Q: The target is an archaeal adenylate kinase: MPNFVLFGAPGAGKGTLAGKIKSFSPVVHISTGDLFRANIKGDTPIGKEAKSFIDSGRLVPDSVVIDMVKDRIAQDDVKQNGFMLDGFPRTLDQSKALSNIASLDVVVVIDIPKEDLKNRILGRYSCPKCGKIYNIYNDELKPKIEGKCDTCTNTELTHRSDDNEETFEKRWNTYLSQSEEVINYYSETAGLVQKIDGRKTMSYTEQELKQILRI

The starting design is a 92-residue minibinder: MKKYTREEEIEKLRDIGLYDASMESYPQSEEFKKLREEIREVVGNFSEEDLEKILENKELLKKMKDLYILSGEDDEDHEELLDALEEKYLKQ

Modelled complex:
């Protein structure tokens, strides 16, 4: 199984893609948030170190985050099955540290034009009663009657308070600031970065994903 | 919409707070840093008592959601919780 990293802007389908990959492979999904939670709740030596910084109001050093990743990657399940890293690296220093910990086989980047992602986010509405999701910029997901749920009588569709242009721009810019430099770094190695079409994240087949992951 | 017990709400809010600490290793905007300091001036280090304050204070809860938005986090569990809390505590 390969060792790889996932990149994708919020809303691009990174979680959906990860779920699909896990459904057909034994790859170990590692997210830094989960590592922090597990180490602190598990009272590990690294978790105790992280908690001491948190309890004193200090920043958690990169070395602690890097050590959590290193410790996780060294475990037998990851050695046997490979890893899918999510949320790490987010800095050049972290990227270089990862190179010292493991060989990466592929860096997967969910690539979607900003305007297409904006339409996906700003156009989505849901029924507060049944939870069905609609999108006014997607003919297959449009409600039959504007603003109304297709199944719940006289129920108006609602929009998340943070599905607005200002919020989208903030999330998009944060993603770029945390990933663009890192992706550019990996792009210097021929064939390492594989960009996938984020407009199609929901429809990739197992065979297509295996080809992308080189398995 | 997923529903949570009060105990689950507190546990998951603590998880968000722990993730917030890990985000200090990542590039963060000045707006994020300022908002984080505003939240921590009130809730300190996310003790159980402090987390109860978040659920009882609509402005703090909204600030927590805004902090998540600015963070660069893309975590379905956190989004589900924050949506549920918004529905339960920020709407009637």
């Amino acid at each position: 199984m390969p060792n790889f990293v996932l990149f994708g802007a919020p809303g691009a389908g990174k979680g959906t893609l990860a779920g699909k990959i896990k459904s057909f492979s034994p790859v170990v999904h590692i997210s830094t948030g989960d590592l922090f939670r597990a180490n602190i709740k598990g009272d590990t030596p690294i978790g105790k170190e992280a908690k001491s910084f948190i309890d004193s109001g200090r920043l958690v050093p990169d070395s602690v985050v890097i050590d959590m990743v290193k410790d996780r990657i060294a475990q037998d399940d990851v050695k046997q099955n490979g890893f899918m890293l999510d949320g790490f690296p987010r800095t050049l220093d972290q990227s270089k540290a990862l190179s010292n910990i493991a060989s990466l086989d592929v860096v997967v980047v969910i690539d979607i034009p900003k305007e297409d992602l904006k339409n996906r986010i700003l156009g989505r509405y849901s029924c507060p009663k049944c939870g069905k999701i609609y999108n006014i910029y997607n003919d297959e997901l449009k409600p039959k009657i504007e603003g109304k749920c297709d199944t719940c009588t006289n129920t108006e569709l609602t929009h998340r308070s943070d599905d607005n242009e200002e919020t989208f721009e903030k999330r998009w810019n944060t993603y770029l600031s945390q990933s663009e430099e890192v992706i550019n770094y990996y792009s210097e190695t021929a064939g390492l970065v594989q960009k996938i079409d984020g407009r199609k994240t929901m429809s990739y087949t197992e065979q297509e994903l295996k080809q992308i992951l080189r398995i | 919409m997923k529903k949570y017990t009060r105990e689950e709400e507190i546990e998951k809010l603590r998880d968000i707070g722990l993730y917030d600490a890990s985000m200090e290793s990542y590039p963060q905007s000045e707006e994020f840093k300022k908002l984080r300091e505003e939240i921590r001036e009130v809730v300190g280090n996310f003790s159980e008592e402090d987390l109860e304050k978040i659920l009882e204070n609509k402005e703090l809860l909204k600030k927590m959601k805004d902090l998540y938005i600015l963070s660069g986090e893309d975590d379905e569990d956190h989004e589900e919780l924050l949506d549920a809390l918004e529905e339960k505590y920020l709407k009637q």

Where does it sit?

A: Across the target's nucleotide-binding cleft, against basic R37, K41, R90, R160, K170 and R171 and hydrophobic F36 and I40. Every structure and outcome here is a prediction, with no measurement behind it.

Q: The first trial is H78S, at a binder histidine with no steady target contact. Is the target predicted to be bound less tightly?

A: Yes, far less tightly, the prediction says. No reliable pose emerges, and contacts don't explain the loss.

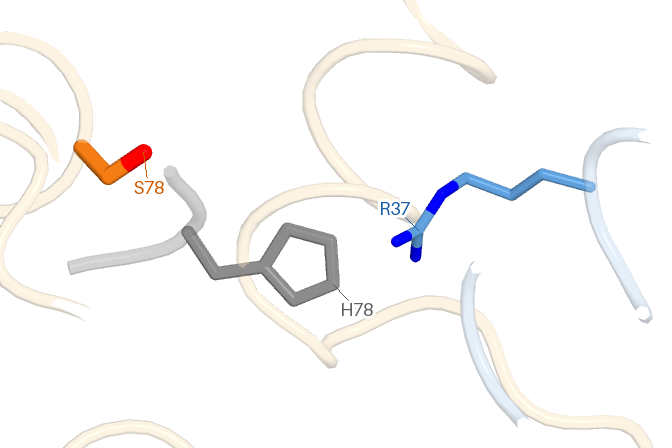
H78S is shown with target R37, the old side chain gray, the new orange and the target blue. In every panel, a dashed line is a polar contact in that particular model; a bond that most other predictions lack is treated as absent in the text.

Q: In K65T/L70K/D75R, binder K65 lies against target D162 near R160, L70 grazes target K170 and T174, and D75 salt-bridges target R37. Does this impair modelled binding?

A: Yes, predicted binding is severely impaired, and placement is uncertain. Arginine facing target R37 may turn attraction into repulsion, though that substitution isn't isolated.

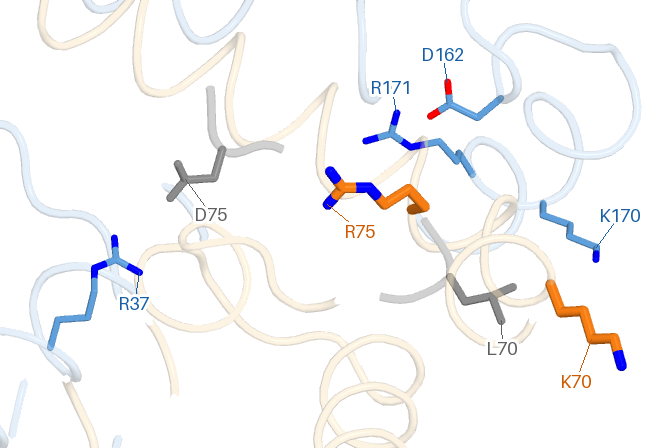
D75R and L70K appear with target R37, D162, K170 and R171.

Q: Classify E24P/K34E/V43S. Binder E24 brushes target L59 and V60; the other two lack steady contacts.

A: Strongly affinity-reducing in the prediction, with no settled pose. Proline might distort the binder's loop, but any of the three could be responsible.

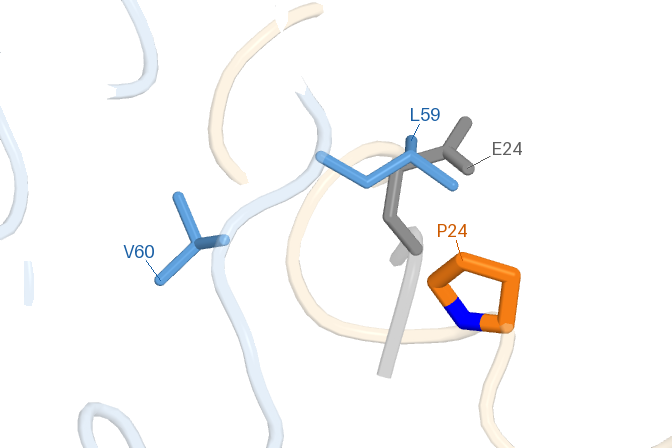
E24P appears with target L59 and V60.

Q: In Y26R/R36H/E76I, binder Y26 rests on target R90 and Q178, E76 skims target G15 and T16, and R36 has no regular partner. Does this variant outperform the incumbent?

A: No, it is predicted to underperform badly. Its pose is unresolved, but an arginine beside target R90 could be repelled.

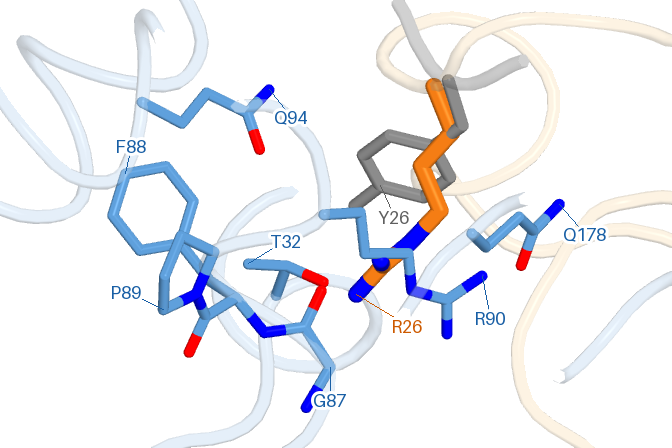
Y26R appears with target R90, Q94 and Q178.

Q: How would predicted binding shift with D15Q/N45H/G72L? Binder D15 touches target R37 and salt-bridges K41, N45 meets target D55, and G72 grazes target R90, T174 and Q178.

A: It would likely weaken sharply, with no dependable pose predicted. Losing the salt bridge or crowding the glycine's loop could contribute.

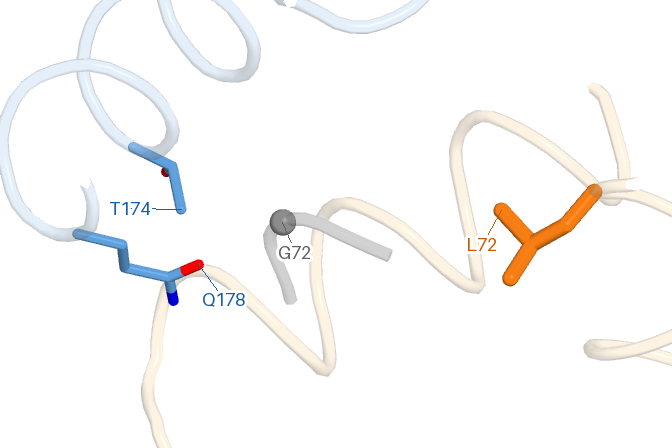
G72L appears with target T174 and Q178.

Q: Y26M replaces only the binder's loop tyrosine lying against target R90 and Q178. Does it weaken or strengthen computed binding?

A: It strengthens predicted binding and becomes the incumbent. M26 still meets target R90, and the pose shifts: binder Y19 gains target F36, while binder S22 trades F36 for I54 and a backbone hydrogen bond with target V60. A slimmer, flexible side chain may let the first helix settle better.

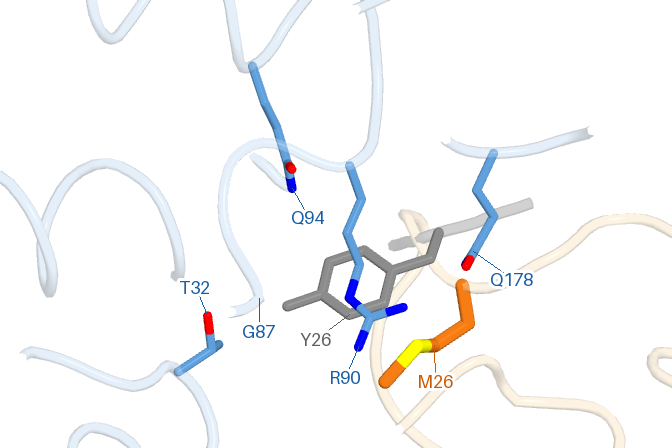
Y26M appears with target R90, Q94 and Q178.

Q: Is the target expected to be bound less tightly after R14Y/E31Y/E79D? Binder R14 brushes target I40, E31 salt-bridges target K170, and E79 pairs with target R160 and R171.

A: Yes, much less tightly as modelled, and the binder has no reliable placement. Removing one acid and shortening another may disrupt those salt bridges.

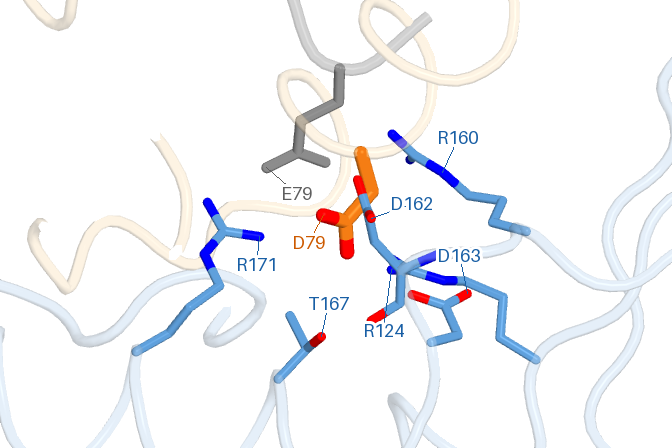
E79D appears with target R124, R160 and R171.

Q: Does I69N impair predicted binding? This isoleucine in the binder's fourth helix nestles against target T167 and R171.

A: Yes, computed binding is greatly impaired, without a clear pose. Asparagine may give up nonpolar packing that this design needs.

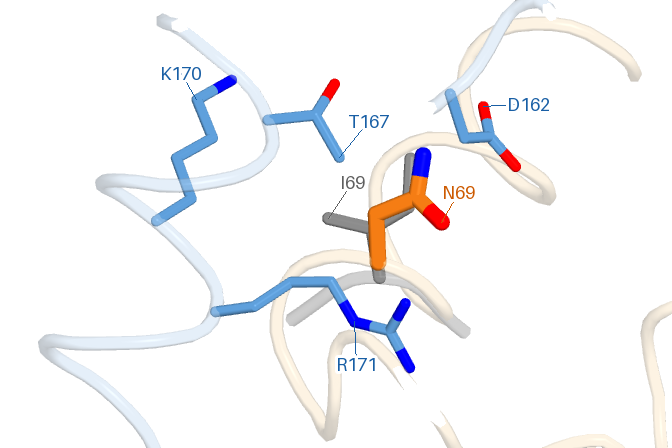
I69N appears with target D162, T167 and R171.

Q: Classify Y19W, at a first-helix tyrosine touching target G33, F36 and R37.

A: Strongly affinity-reducing, as modelled. The pose is uncertain; perhaps the larger ring doesn't fit against that target helix.

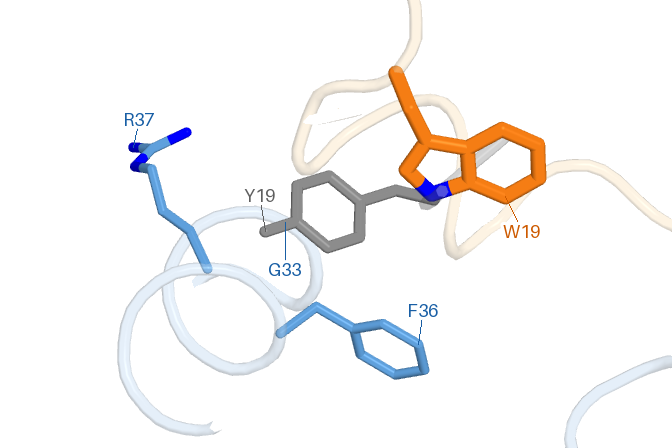
Y19W appears with target G33, F36 and R37.

Q: In K65L/E79D/D83L, binder K65 bonds with target S161 and D162, E79 with target R160 and R171, and D83 with target R160 and S161. Does the variant outperform the incumbent?

A: No, it is predicted to fall far short, with no convincing placement. Leucines cannot sustain this polar network, and the shorter aspartate may not reach its partners.

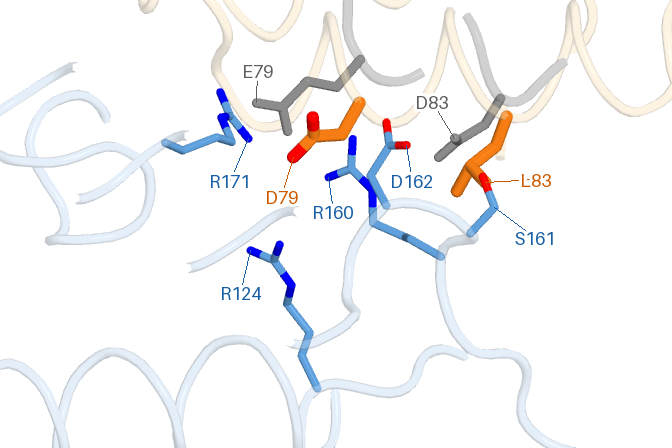
E79D and D83L appear with target R160, S161, D162 and R171.

Q: How would modelled binding shift with E73D? This binder loop glutamate salt-bridges target R90 and has a backbone hydrogen bond with target R171.

A: It is expected to weaken greatly, and no firm pose emerges. The charge is unchanged, so reach or loop geometry probably matters.

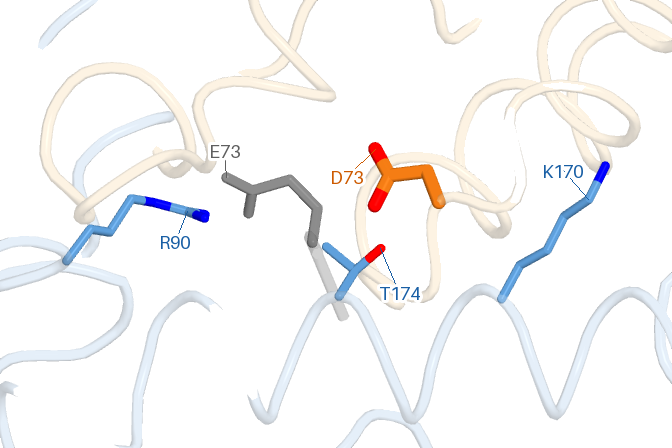
E73D appears with target R90, K170 and T174.

Q: Does L18K/N57D/I69N weaken or strengthen computed binding? Binder L18 leans on target I54, N57 has no steady contact, and I69 meets target T167 and R171.

A: It strengthens predicted binding, and all three join Y26M in the incumbent. K18 keeps target I54 and adds a salt bridge to D55, a pairing suited to lysine's nonpolar stem and charged tip. N69 keeps its packing and hydrogen-bonds to target D162, while binder D57 stays unengaged. Binder D20 and D75 gain salt bridges to target R37. Since I69N alone fares badly, its effect seems to depend on its companions, and no single substitution earns the credit.

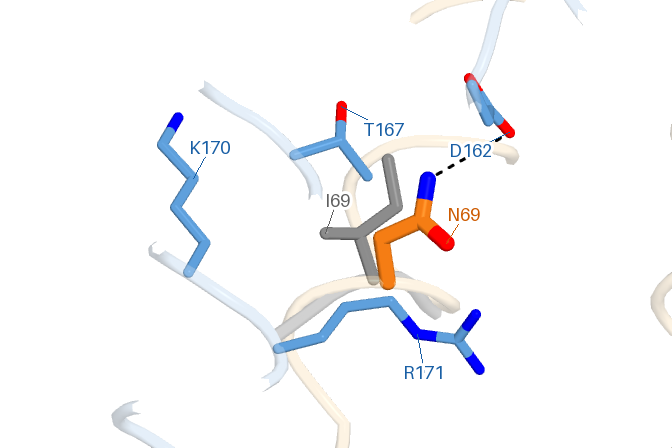
I69N appears with target D162, T167, K170 and R171.

Q: Is the target predicted to be bound less tightly after D15E/E31L/E73D? Binder D15 salt-bridges target R37 and K41, E31 pairs with target K170, and E73 has its backbone bond with target R171.

A: Yes, far less tightly by prediction, with the pose in doubt. E73D already hurts alone, and losing the bridge to target K170 may add to that.

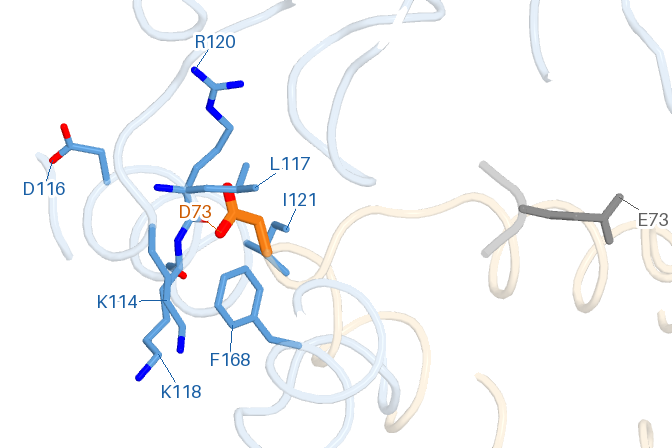
E73D appears with target K114, R120 and F168.

Q: Does D15Q/Y68E/H78F impair predicted binding? Binder D15 holds target R37 and K41, while Y68 and H78 only graze target R171 and R37, respectively.

A: Yes, modelled binding is heavily impaired, with no trustworthy pose. Both variants containing D15Q fare poorly, suggesting the charge matters, but neither isolates it.

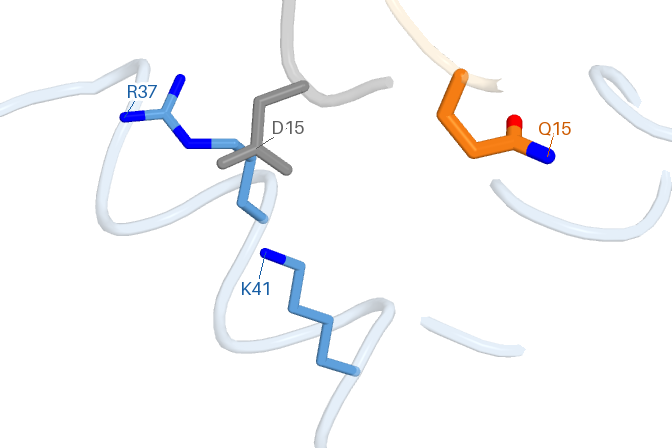
D15Q appears with target R37 and K41.

Q: Classify A21E/N69E/D75V. Binder A21 skims target L59, N69 contacts target D162, T167 and R171, and D75 bridges to target R37 near D34.

A: Predicted to be strongly affinity-reducing, with placement unresolved. Glutamate could repel target D162, and valine cannot keep the salt bridge.

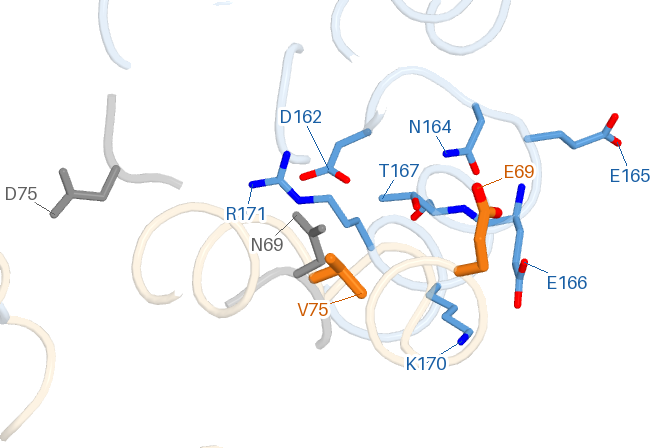
N69E and D75V appear with target D162, T167 and R171.

Q: Y68L replaces a fourth-helix tyrosine lightly touching target R171. Does it outperform the incumbent?

A: No, its predicted binding is far worse. L68 has no steady target contact, and the pose shifts. Binder S22, M23 and E24 gain target F36, R90 and L59, respectively, but binder Y19, D20 and S22 lose target I40, R37 and I54. The tyrosine may support the interface indirectly.

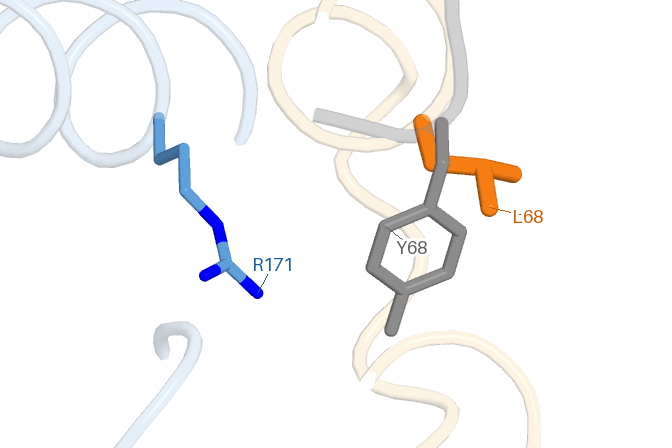
Y68L appears with target R171.

Q: Which design is best overall?

A: The one carrying L18K/Y26M/N57D/I69N, predicted to bind far better than the start: MKKYTREEEIEKLRDIGKYDASMESMPQSEEFKKLREEIREVVGNFSEEDLEKILEDKELLKKMKDLYNLSGEDDEDHEELLDALEEKYLKQ

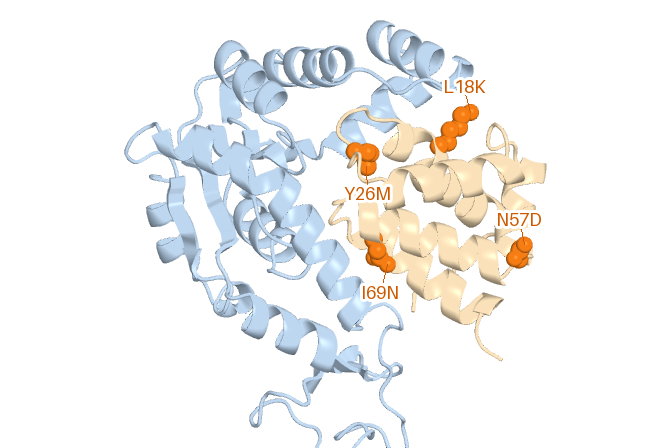
The final complex shows the target pale blue, the binder pale orange and the substituted side chains as orange spheres.

Q: What does this target want from a binder?

A: The predictions favor acids facing its basic residues: binder E11, D15, D20 and D75 around target R37 and K41, E31 at target K170, and E79 and D83 at target R160. Nonpolar packing comes from binder Y19 on target I40 and I54, M23 on target F36 and V65, and M26 on target R90, where methionine beats tyrosine. Binder S22 and E24 bond backbone to backbone with target V60. Binder K18 and N69 complement target D55 and D162, though they are favored only as a set with D57.

The predictions disfavor enlarging binder Y19 to tryptophan, shortening E73 and, less certainly, removing interface acids or placing like charges face to face. Sparse contact doesn't make a position free to change, as H78S and Y68L show.